A helical minibinder against an LprI family protein from Acinetobacter baumannii

The surface covered by the binder was a helical face of the target with two characters. Its middle was greasy, lined with methionine, isoleucine and leucine side chains, while lysines, an arginine and an aspartate gave its edges charge. The target was a lysozyme inhibitor LprI family protein from Acinetobacter baumannii, possibly a single domain of it, and the binder was a minibinder of 63 residues. Nothing was measured in a laboratory: the structures and the verdict on each change alike were computed by structure prediction.

Target sequence: MNECYKKEVQKSDKKIMQVYTNYKNTLSANEQKNLLEVQRSWISYKMKQCNFEVASYGTIAGQLHAQCMINMNNRRINELKYMQDCGLESSSNFCMNYRPA
Starting binder sequence: MLTREEIKERIEDLGMKIFDAVEDANDENYEKLAAIFSFAFANFLVLTEEQVEELEDMVDELE

Structure prediction before any mutation:
Amino acid sequence: MNECYKKEVQKSDKKIMQVYTNYKNTLSANEQKNLLEVQRSWISYKMKQCNFEVASYGTIAGQLHAQCMINMNNRRINELKYMQDCGLESSSNFCMNYRPA
Amino acid sequence: MLTREEIKERIEDLGMKIFDAVEDANDENYEKLAAIFSFAFANFLVLTEEQVEELEDMVDELE
Repeated sequence: MNECYKKEVQKSDKKIMQVYTNYKNTLSANEQKNLLEVQRSWISYKMKQCNFEVASYGTIAGQLHAQCMINMNNRRINELKYMQDCGLESSSNFCMNYRPA
Repeated sequence: MLTREEIKERIEDLGMKIFDAVEDANDENYEKLAAIFSFAFANFLVLTEEQVEELEDMVDELE
């Protein structure tokens, strides 16, 4: 098994933790609580989705599982950054209703 | 003895505990928490109940 993927997963996890924390810190206490609940649901989804994607390859599809985890993290990182950028605008938050594909 | 599904649920709970803990973590503890998170989720299919308890204890000490 290629050990490089384990280091790449850890780097990716550190990144999403940083991005999540940066966004959380721009929010009110009530919004922070709500974001934590959303993030909990996302973690559960990621774990189940990546488990589903590798199920046909057996229980030890380490590199494929790592790739799934990194891809899911990258998508969530983009979402969190988008939401933070939208919240920095002083005049309108209509961008929350629009999400790039 | 916990089922595999119950162990997976505890790993999810551990992941959220880590996300909560990293906000107040210094640089050293941030690195340790991230390493625990990555290890737990890379091995979630095979971790035993005892291993999960060890990871939970490590996180508790870093909070």

In the starting model, the binder met this surface with its first two helices and the loop that follows them. Phe19, Phe37 and Phe41 of the binder covered the greasy middle around Met17, Ile43 and Met47 of the target. Around them, binder Asp13 paired with target Arg40, binder Glu23 with target Lys24, and binder Glu31 with target Lys14. Each round below introduced one or two mutations into the best design so far, called the template.

The first round made a single mutation, Asp13→Glu, in the first helix. In the template, Asp13 formed a salt bridge with target Arg40. The predicted change in binding was a large decrease, and the starting design remained the template. The model no longer gave a trustworthy placement for Glu13. Since the charge was unchanged, the likely problem was the extra length of glutamate.

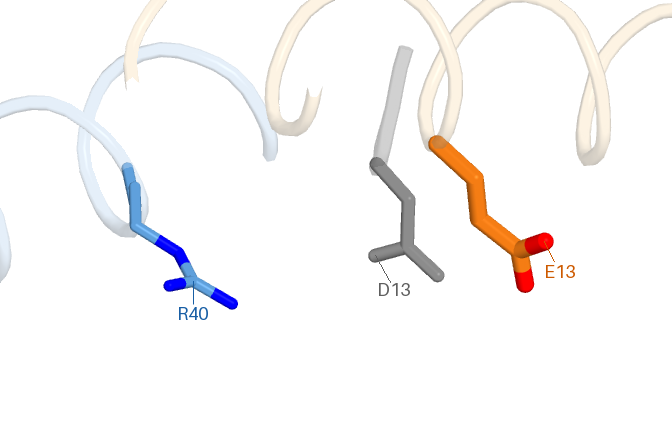
Close-up of Asp13→Glu, with the old side chain in gray, the new one in orange and target residue Arg40 in blue. These views use one predicted model apiece and draw its polar contacts as dashes; the description keeps to bonds found in a majority of the models.

The next round combined Lys8→Ile and Glu23→Asp, both in the first helix. Lys8 had no steady contact with the target, whereas Glu23 lay against target Thr21 and formed a salt bridge with target Lys24. With both mutations in the binder, predicted affinity for the target rose, and the double mutant became the template. Ile8 now rested on target Met47, and Asp23 kept the salt bridge while giving up Thr21; elsewhere, binder Met16 lost its contact with target Gln39. A greasy side chain beside a methionine is a plausible source of the gain, but the two mutations were not separated.

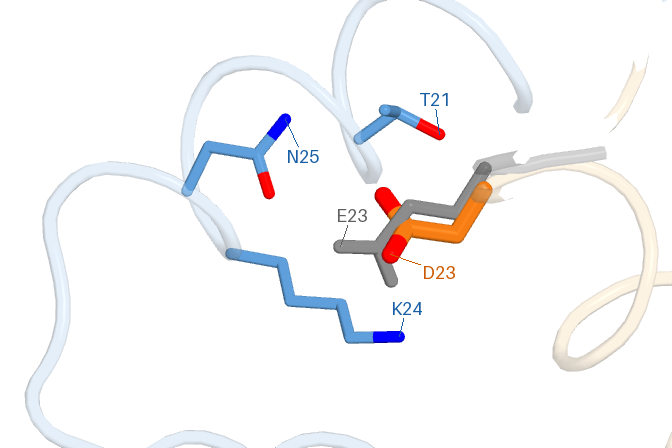
Close-up of Glu23→Asp, with target residues Thr21, Lys24 and Asn25.

Two positions in the second helix were then changed together, Tyr30→Ser and Ser38→Pro. The Tyr30 side chain hydrogen-bonded to the backbone of target Lys14 and Gln18 and lay against Lys14 and Met17. Ser38 touched target Gln10 and hydrogen-bonded to target Asp13. Binding was predicted to be severely compromised, so the template stood. Neither new residue could be placed with confidence. Serine lacks the size and ring of tyrosine, and proline tends to disrupt helices, so either mutation could have been responsible.

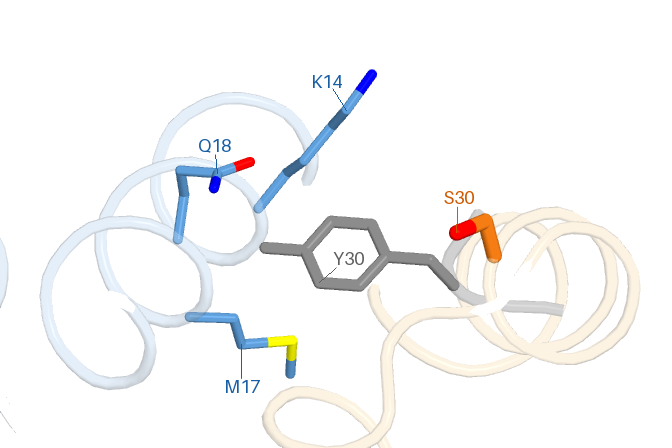
Close-up of Tyr30→Ser, with the variant laid onto the earlier design's pose and target residues Lys14, Met17 and Gln18 shown.

Ser38 was changed again in the following round, this time to glycine, alongside Phe44→Lys in the loop. Ser38 made the contacts just described, and Phe44 sat against target Met47, Asn51 and His65. On the model's reading, the pair seemed to hurt binding badly, and the template was kept. The predicted complex lost its definition at both sites. Lysine would have put a positive charge where a greasy ring had met Met47, and glycine would have removed the hydroxyl near Asp13; the round could not tell these effects apart.

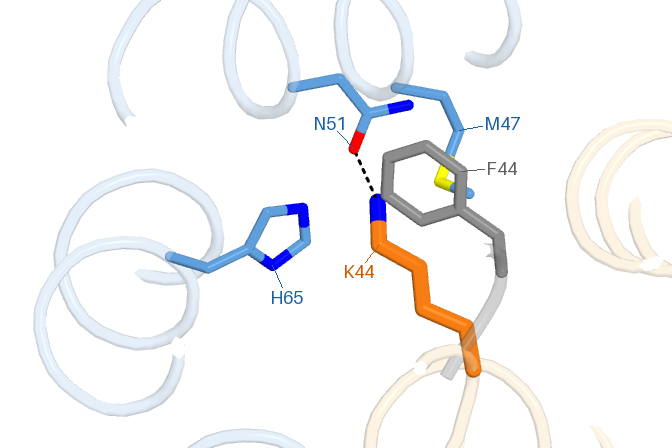
Close-up of Phe44→Lys, with target residues Met47, Asn51 and His65.

Ser38→His was tested alone. The serine still touched target Gln10 and hydrogen-bonded to target Asp13. The predicted effect was a large decrease in binding, and the template did not change. No reliable position emerged for His38. Histidine can also hydrogen-bond, so a simple loss of polarity does not account for the result, and the contacts offer no clear explanation.

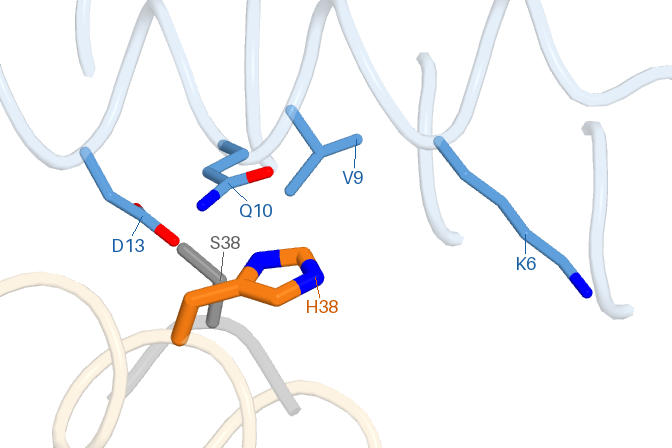
Close-up of Ser38→His, with target residues Lys6, Val9, Gln10 and Asp13.

The next pair was Val22→Met in the first helix and Phe37→Met in the second. Val22 only grazed target Met17 and Thr21, while Phe37 was packed among target Asp13, Met17 and Ile43. With these mutations in place, predicted affinity fell sharply, and the template was retained. The model could not settle either methionine at the interface. Both replacements were still hydrophobic, so the loss of the aromatic ring at position 37 is one possible cause, though the round did not isolate it.

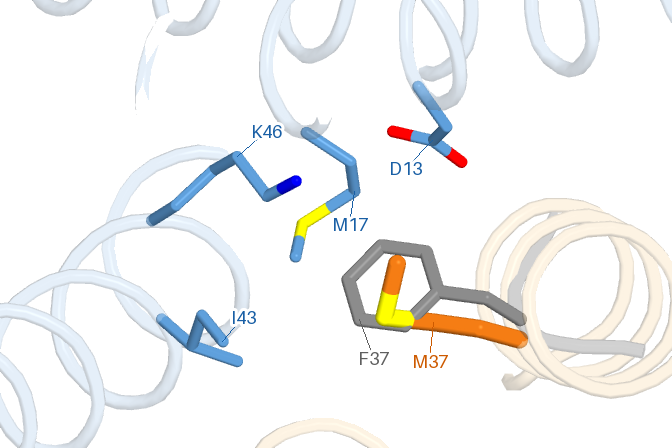
Close-up of Phe37→Met, with target residues Asp13, Met17, Ile43 and Lys46.

Asp20→Tyr in the first helix was paired with Ala35→Ser in the second. Asp20 made slight contact with target Lys24 and Leu36, and Ala35 came just within reach of target Gln10. The modelled binding was strongly compromised, and the template carried over. Neither substitution yielded a dependable pose. Tyrosine removed a negative charge from the neighborhood of Lys24, which may have mattered, but the serine cannot be excluded.

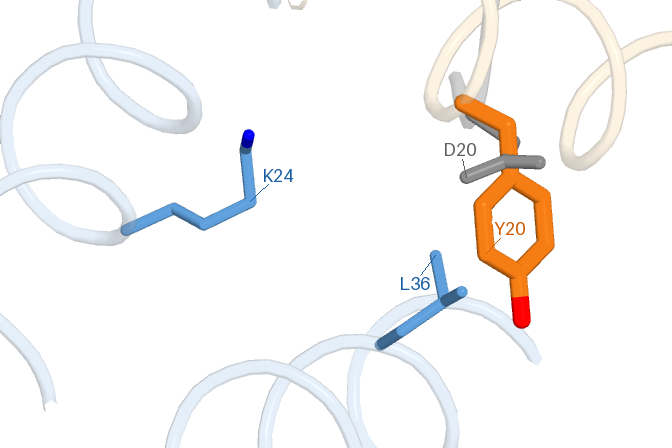
Close-up of Asp20→Tyr, with target residues Lys24 and Leu36.

Asp20 was then changed to serine, together with Phe41→Trp in the second helix. Asp20 had the same light contacts as before, and Phe41 lay across target Ile43, Met47 and Met69. Together the mutations seemed, by prediction, to be very harmful to binding, and the template remained in use. The placement of both residues became uncertain. Serine again removed the charge near Lys24, while tryptophan added bulk against the methionines; either could have contributed.

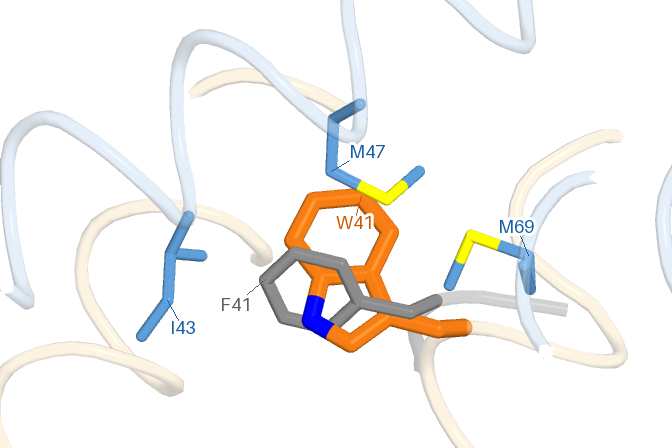
Close-up of Phe41→Trp, with target residues Ile43, Met47 and Met69.

The following round joined Asp23→Asn to Phe41→Tyr. Asp23 held its salt bridge with target Lys24, and Phe41 covered target Ile43, Met47 and Met69. A decrease in binding was predicted, plain but not drastic, and the template was unchanged. This time the complex kept its shape: Asn23 made only faint contact with target Tyr20 and Lys24, and Tyr41 still met Met47 and Met69 but lost Ile43. The missing charge opposite Lys24 and the polar hydroxyl in a greasy area are both reasonable suspects.

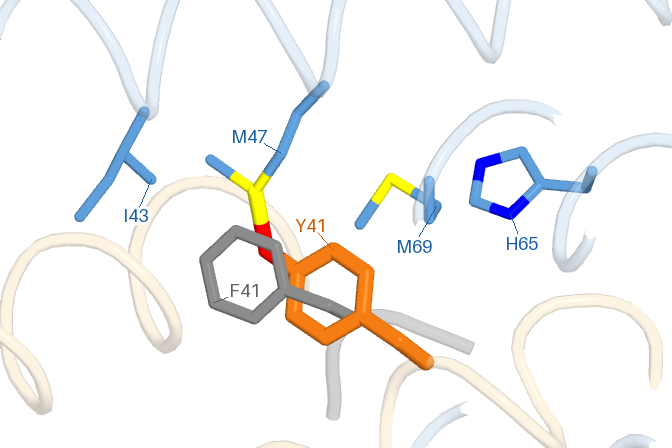
Close-up of Phe41→Tyr, with target residues Ile43, Met47, His65 and Met69.

Asp23→Glu, which restored the residue of the starting design, was combined with Phe44→Leu. Asp23 was paired with target Lys24, and Phe44 touched target Met47, Asn51 and His65. With both in the binder, predicted affinity for the target fell, and the template was kept. Glu23 lay against Thr21 without the salt bridge to Lys24, and Leu44 reached only Met47. The smaller, ringless leucine covered less of the target, but the share of each mutation in the loss is unknown.

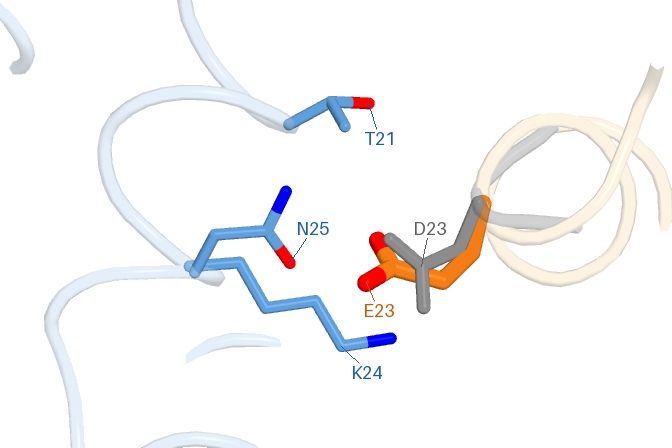
Close-up of Asp23→Glu, with target residues Thr21, Lys24 and Asn25.

A single mutation followed, Ala34→Phe in the second helix. Ala34 was a small residue set against target Lys14 and Met17. Binding of this variant was predicted to be greatly impaired, leaving the template as it was. The model lost confidence in where residue 34 belonged. The most likely reason is size: a phenyl ring probably did not fit where a methyl group had sat close to the target.

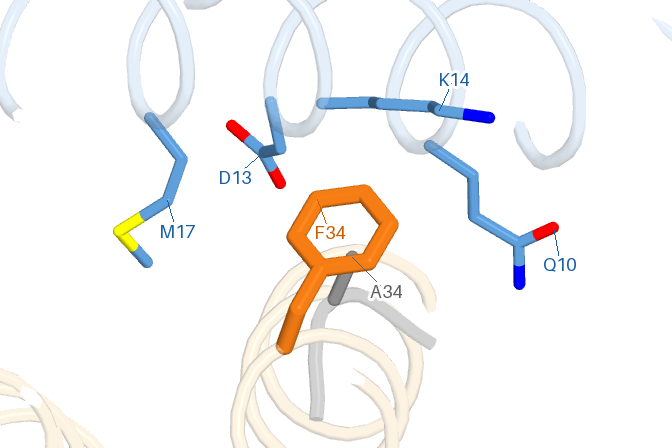
Close-up of Ala34→Phe, with target residues Gln10, Asp13, Lys14 and Met17.

Phe19→Tyr and Tyr30→Leu were introduced together. Phe19 was surrounded by target Met17, Tyr20, Gln39 and Ile43, and Tyr30 made its hydrogen bonds to the backbone of Lys14 and Gln18 as well as touching Lys14 and Met17. The pair seemed strongly detrimental to predicted binding, so the template stayed. Neither side chain had a credible position afterward. Leucine cannot make the hydrogen bonds of Tyr30, which offers a partial explanation, although the new hydroxyl at position 19 may also have been unwelcome.

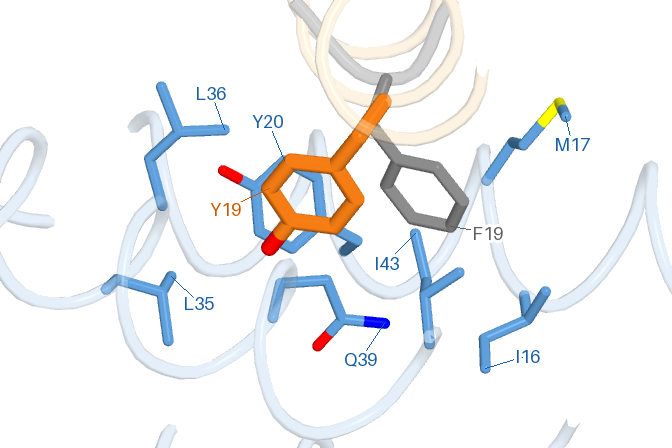
Close-up of Phe19→Tyr, with the variant laid onto the earlier design's pose and target residues Ile16, Met17, Tyr20, Leu35, Leu36, Gln39 and Ile43 shown.

Ser38→His returned, now accompanied by Glu12→Ala in the first helix. Glu12 hydrogen-bonded to target Ser44 and lay against Ser44 and Met47, and Ser38 had its contacts with Gln10 and Asp13. The predicted change in binding was an increase, and this double mutant became the template. Ala12 still touched Ser44, while His38 kept the hydrogen bond to Asp13 and lay against Val9 and Gln10. Binder Glu9 gained a salt bridge and a backbone hydrogen bond to target Arg40, plus a hydrogen bond to Ser44. Trimming Glu12 may have left room for Glu9. Because His38 had failed without Ala12, the benefit depended on the combination; Ala12 was not tried alone.

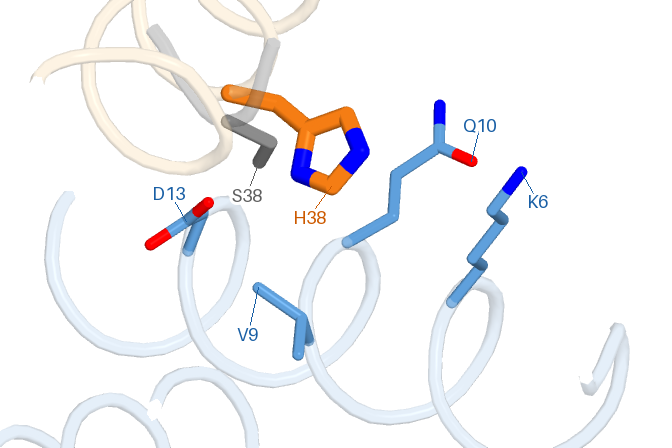
Close-up of Ser38→His, with target residues Lys6, Val9, Gln10 and Asp13.

Two acidic residues were altered next, Asp13→Gln and Glu31→Asp. Asp13 was paired with target Arg40, and Glu31 with target Lys14. In this form the binder was predicted to lose much of its affinity, and the template was not replaced. Both positions became poorly defined. Glutamine gave up the charge facing Arg40, and aspartate was shorter than the glutamate facing Lys14; the blame cannot be divided between them.

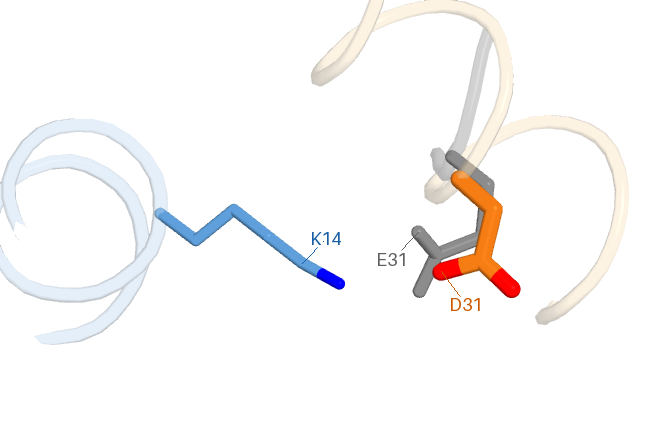
Close-up of Glu31→Asp, with target residue Lys14.

Met16→Phe in the first helix was then joined to His38→Ala in the second. Met16 packed on target Leu36 and Arg40, and His38 touched Val9 and Gln10 and hydrogen-bonded to Asp13. Predicted binding was heavily compromised, and the template held its place. No convincing arrangement of either residue remained. Alanine could not replace the histidine's hydrogen bond, and a rigid ring may have suited position 16 less well than a flexible methionine, but the two effects were entangled.

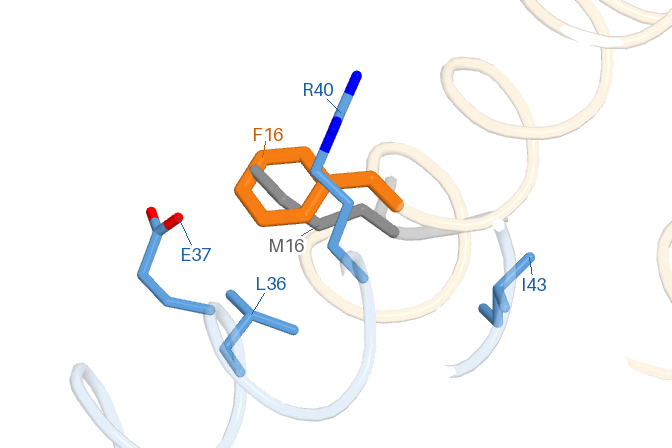
Close-up of Met16→Phe, with target residues Leu36, Glu37, Arg40 and Ile43.

Phe41→Met was made on its own. Phe41 rested on target Ile43, Met47 and Met69. The mutation seemed to help binding greatly, as far as the prediction could tell, and it was carried into the template. Met41 kept all three contacts and added target Asp13 and Lys46. Binder Tyr30 gained contact with Lys14 and binder Phe37 with Ile43, while Asp23 lost a hydrogen bond to target Asn25. A flexible, unbranched side chain probably conformed better to this methionine-rich patch than a flat ring.

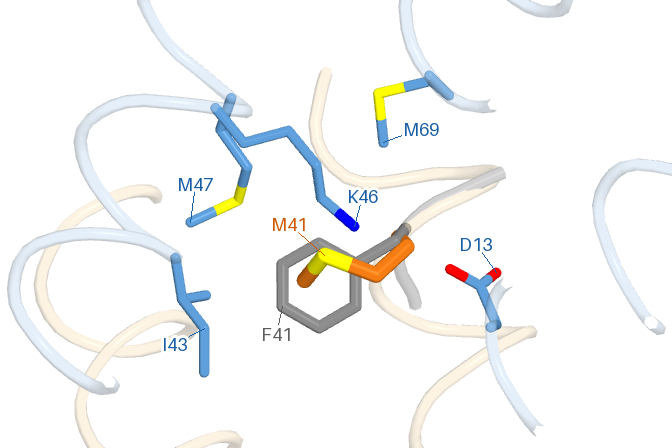
Close-up of Phe41→Met, with target residues Asp13, Ile43, Lys46, Met47 and Met69.

Leu45→Met, in the loop, was also a single mutation. Leu45 lay against target Asn51. Predicted affinity held at about the same level, and the template was left as it was. Met45 touched the same asparagine, and binder Asp23 regained its hydrogen bond to Asn25. Leucine and methionine are similar in size and greasiness, which fits the neutral result.

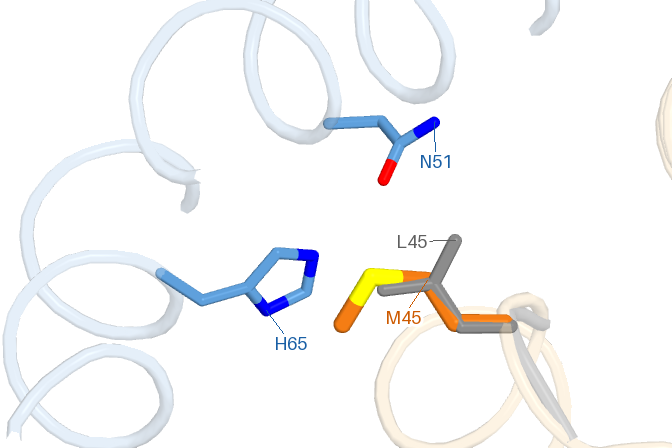
Close-up of Leu45→Met, with target residues Asn51 and His65.

Met41→Phe, a return to the earlier residue, was paired with Phe44→Tyr. Met41 touched target Asp13, Ile43, Lys46, Met47 and Met69, and Phe44 touched Met47, Asn51 and His65. Binding was predicted to be compromised, and the template was not changed. Phe41 lost Asp13 and Lys46. Tyr44 gained hydrogen bonds to His65 and the backbone of Met47 but lost Asn51. Elsewhere, Ile8 lost Lys48, and Tyr30 lost its packing on Lys14 and its hydrogen bond to the Gln18 backbone, though Asp23 regained Asn25. The return to phenylalanine probably accounts for at least part of the loss, since the reverse mutation alone had helped; the effect of Tyr44 remains open.

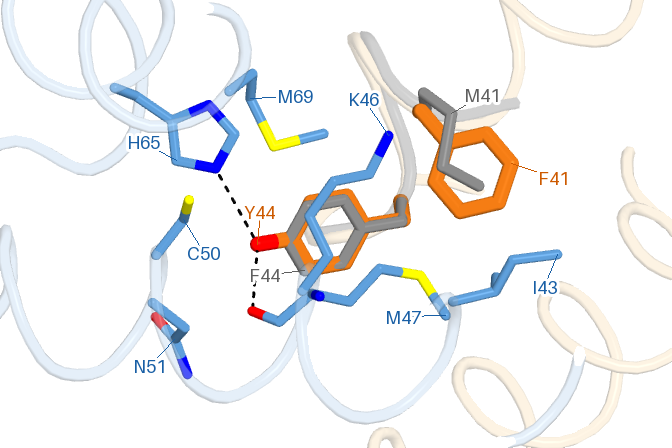
Close-up of Met41→Phe and Phe44→Tyr, with target residues Ile43, Lys46, Met47, Cys50, Asn51, His65 and Met69.

The best design overall was therefore the template established by Phe41→Met. It differed from the starting binder by Lys8→Ile, Glu12→Ala, Glu23→Asp, Ser38→His and Phe41→Met, and was predicted to bind far better, with a confidently modelled interface.

Final binder sequence: MLTREEIIERIADLGMKIFDAVDDANDENYEKLAAIFHFAMANFLVLTEEQVEELEDMVDELE

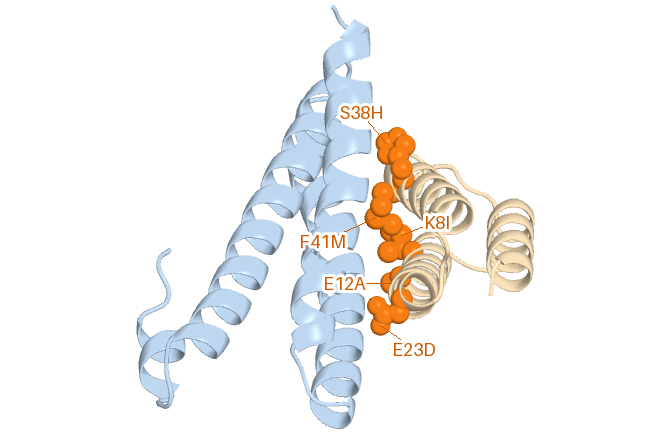
The whole final complex, with the target in pale blue, the binder in pale orange and the side chains that differ from the start as orange spheres.

Taken together, the predictions favor a binder that fills the greasy middle of this target and matches the charges around it. For the middle, they favor methionine at position 41, the best supported choice, since it helped alone where phenylalanine had stood; tyrosine and tryptophan fared poorly there, though always with a second mutation. Phenylalanine is favored at 19, 37 and 44 and methionine at 16, with the caution that every alternative there was tested in company. Isoleucine at 8 adds contact with Met47, but arrived together with Asp23. Position 45 accepts leucine or methionine equally.

At the edges, aspartate at 13 is favored opposite Arg40, and even glutamate was predicted to be very damaging. Acidic residues also suit positions 20 and 23, facing Lys24, and position 31, facing Lys14, although the evidence at each comes from paired mutations. Tyrosine at 30 offers both a ring and hydrogen bonds to the target backbone, which neither serine nor leucine reproduced.

Two lessons concern space and context. Position 34 needs a small residue, because phenylalanine alone was predicted to ruin the interface. Histidine at 38 is favored only with alanine at 12, the setting in which Glu9 also engaged Arg40 and Ser44. What the predictions advise against is bulk at tight helix positions, loss of charge opposite the lysines and arginine, and lysine in the greasy contact made by Phe44, this last with the doubt that it was never tried alone.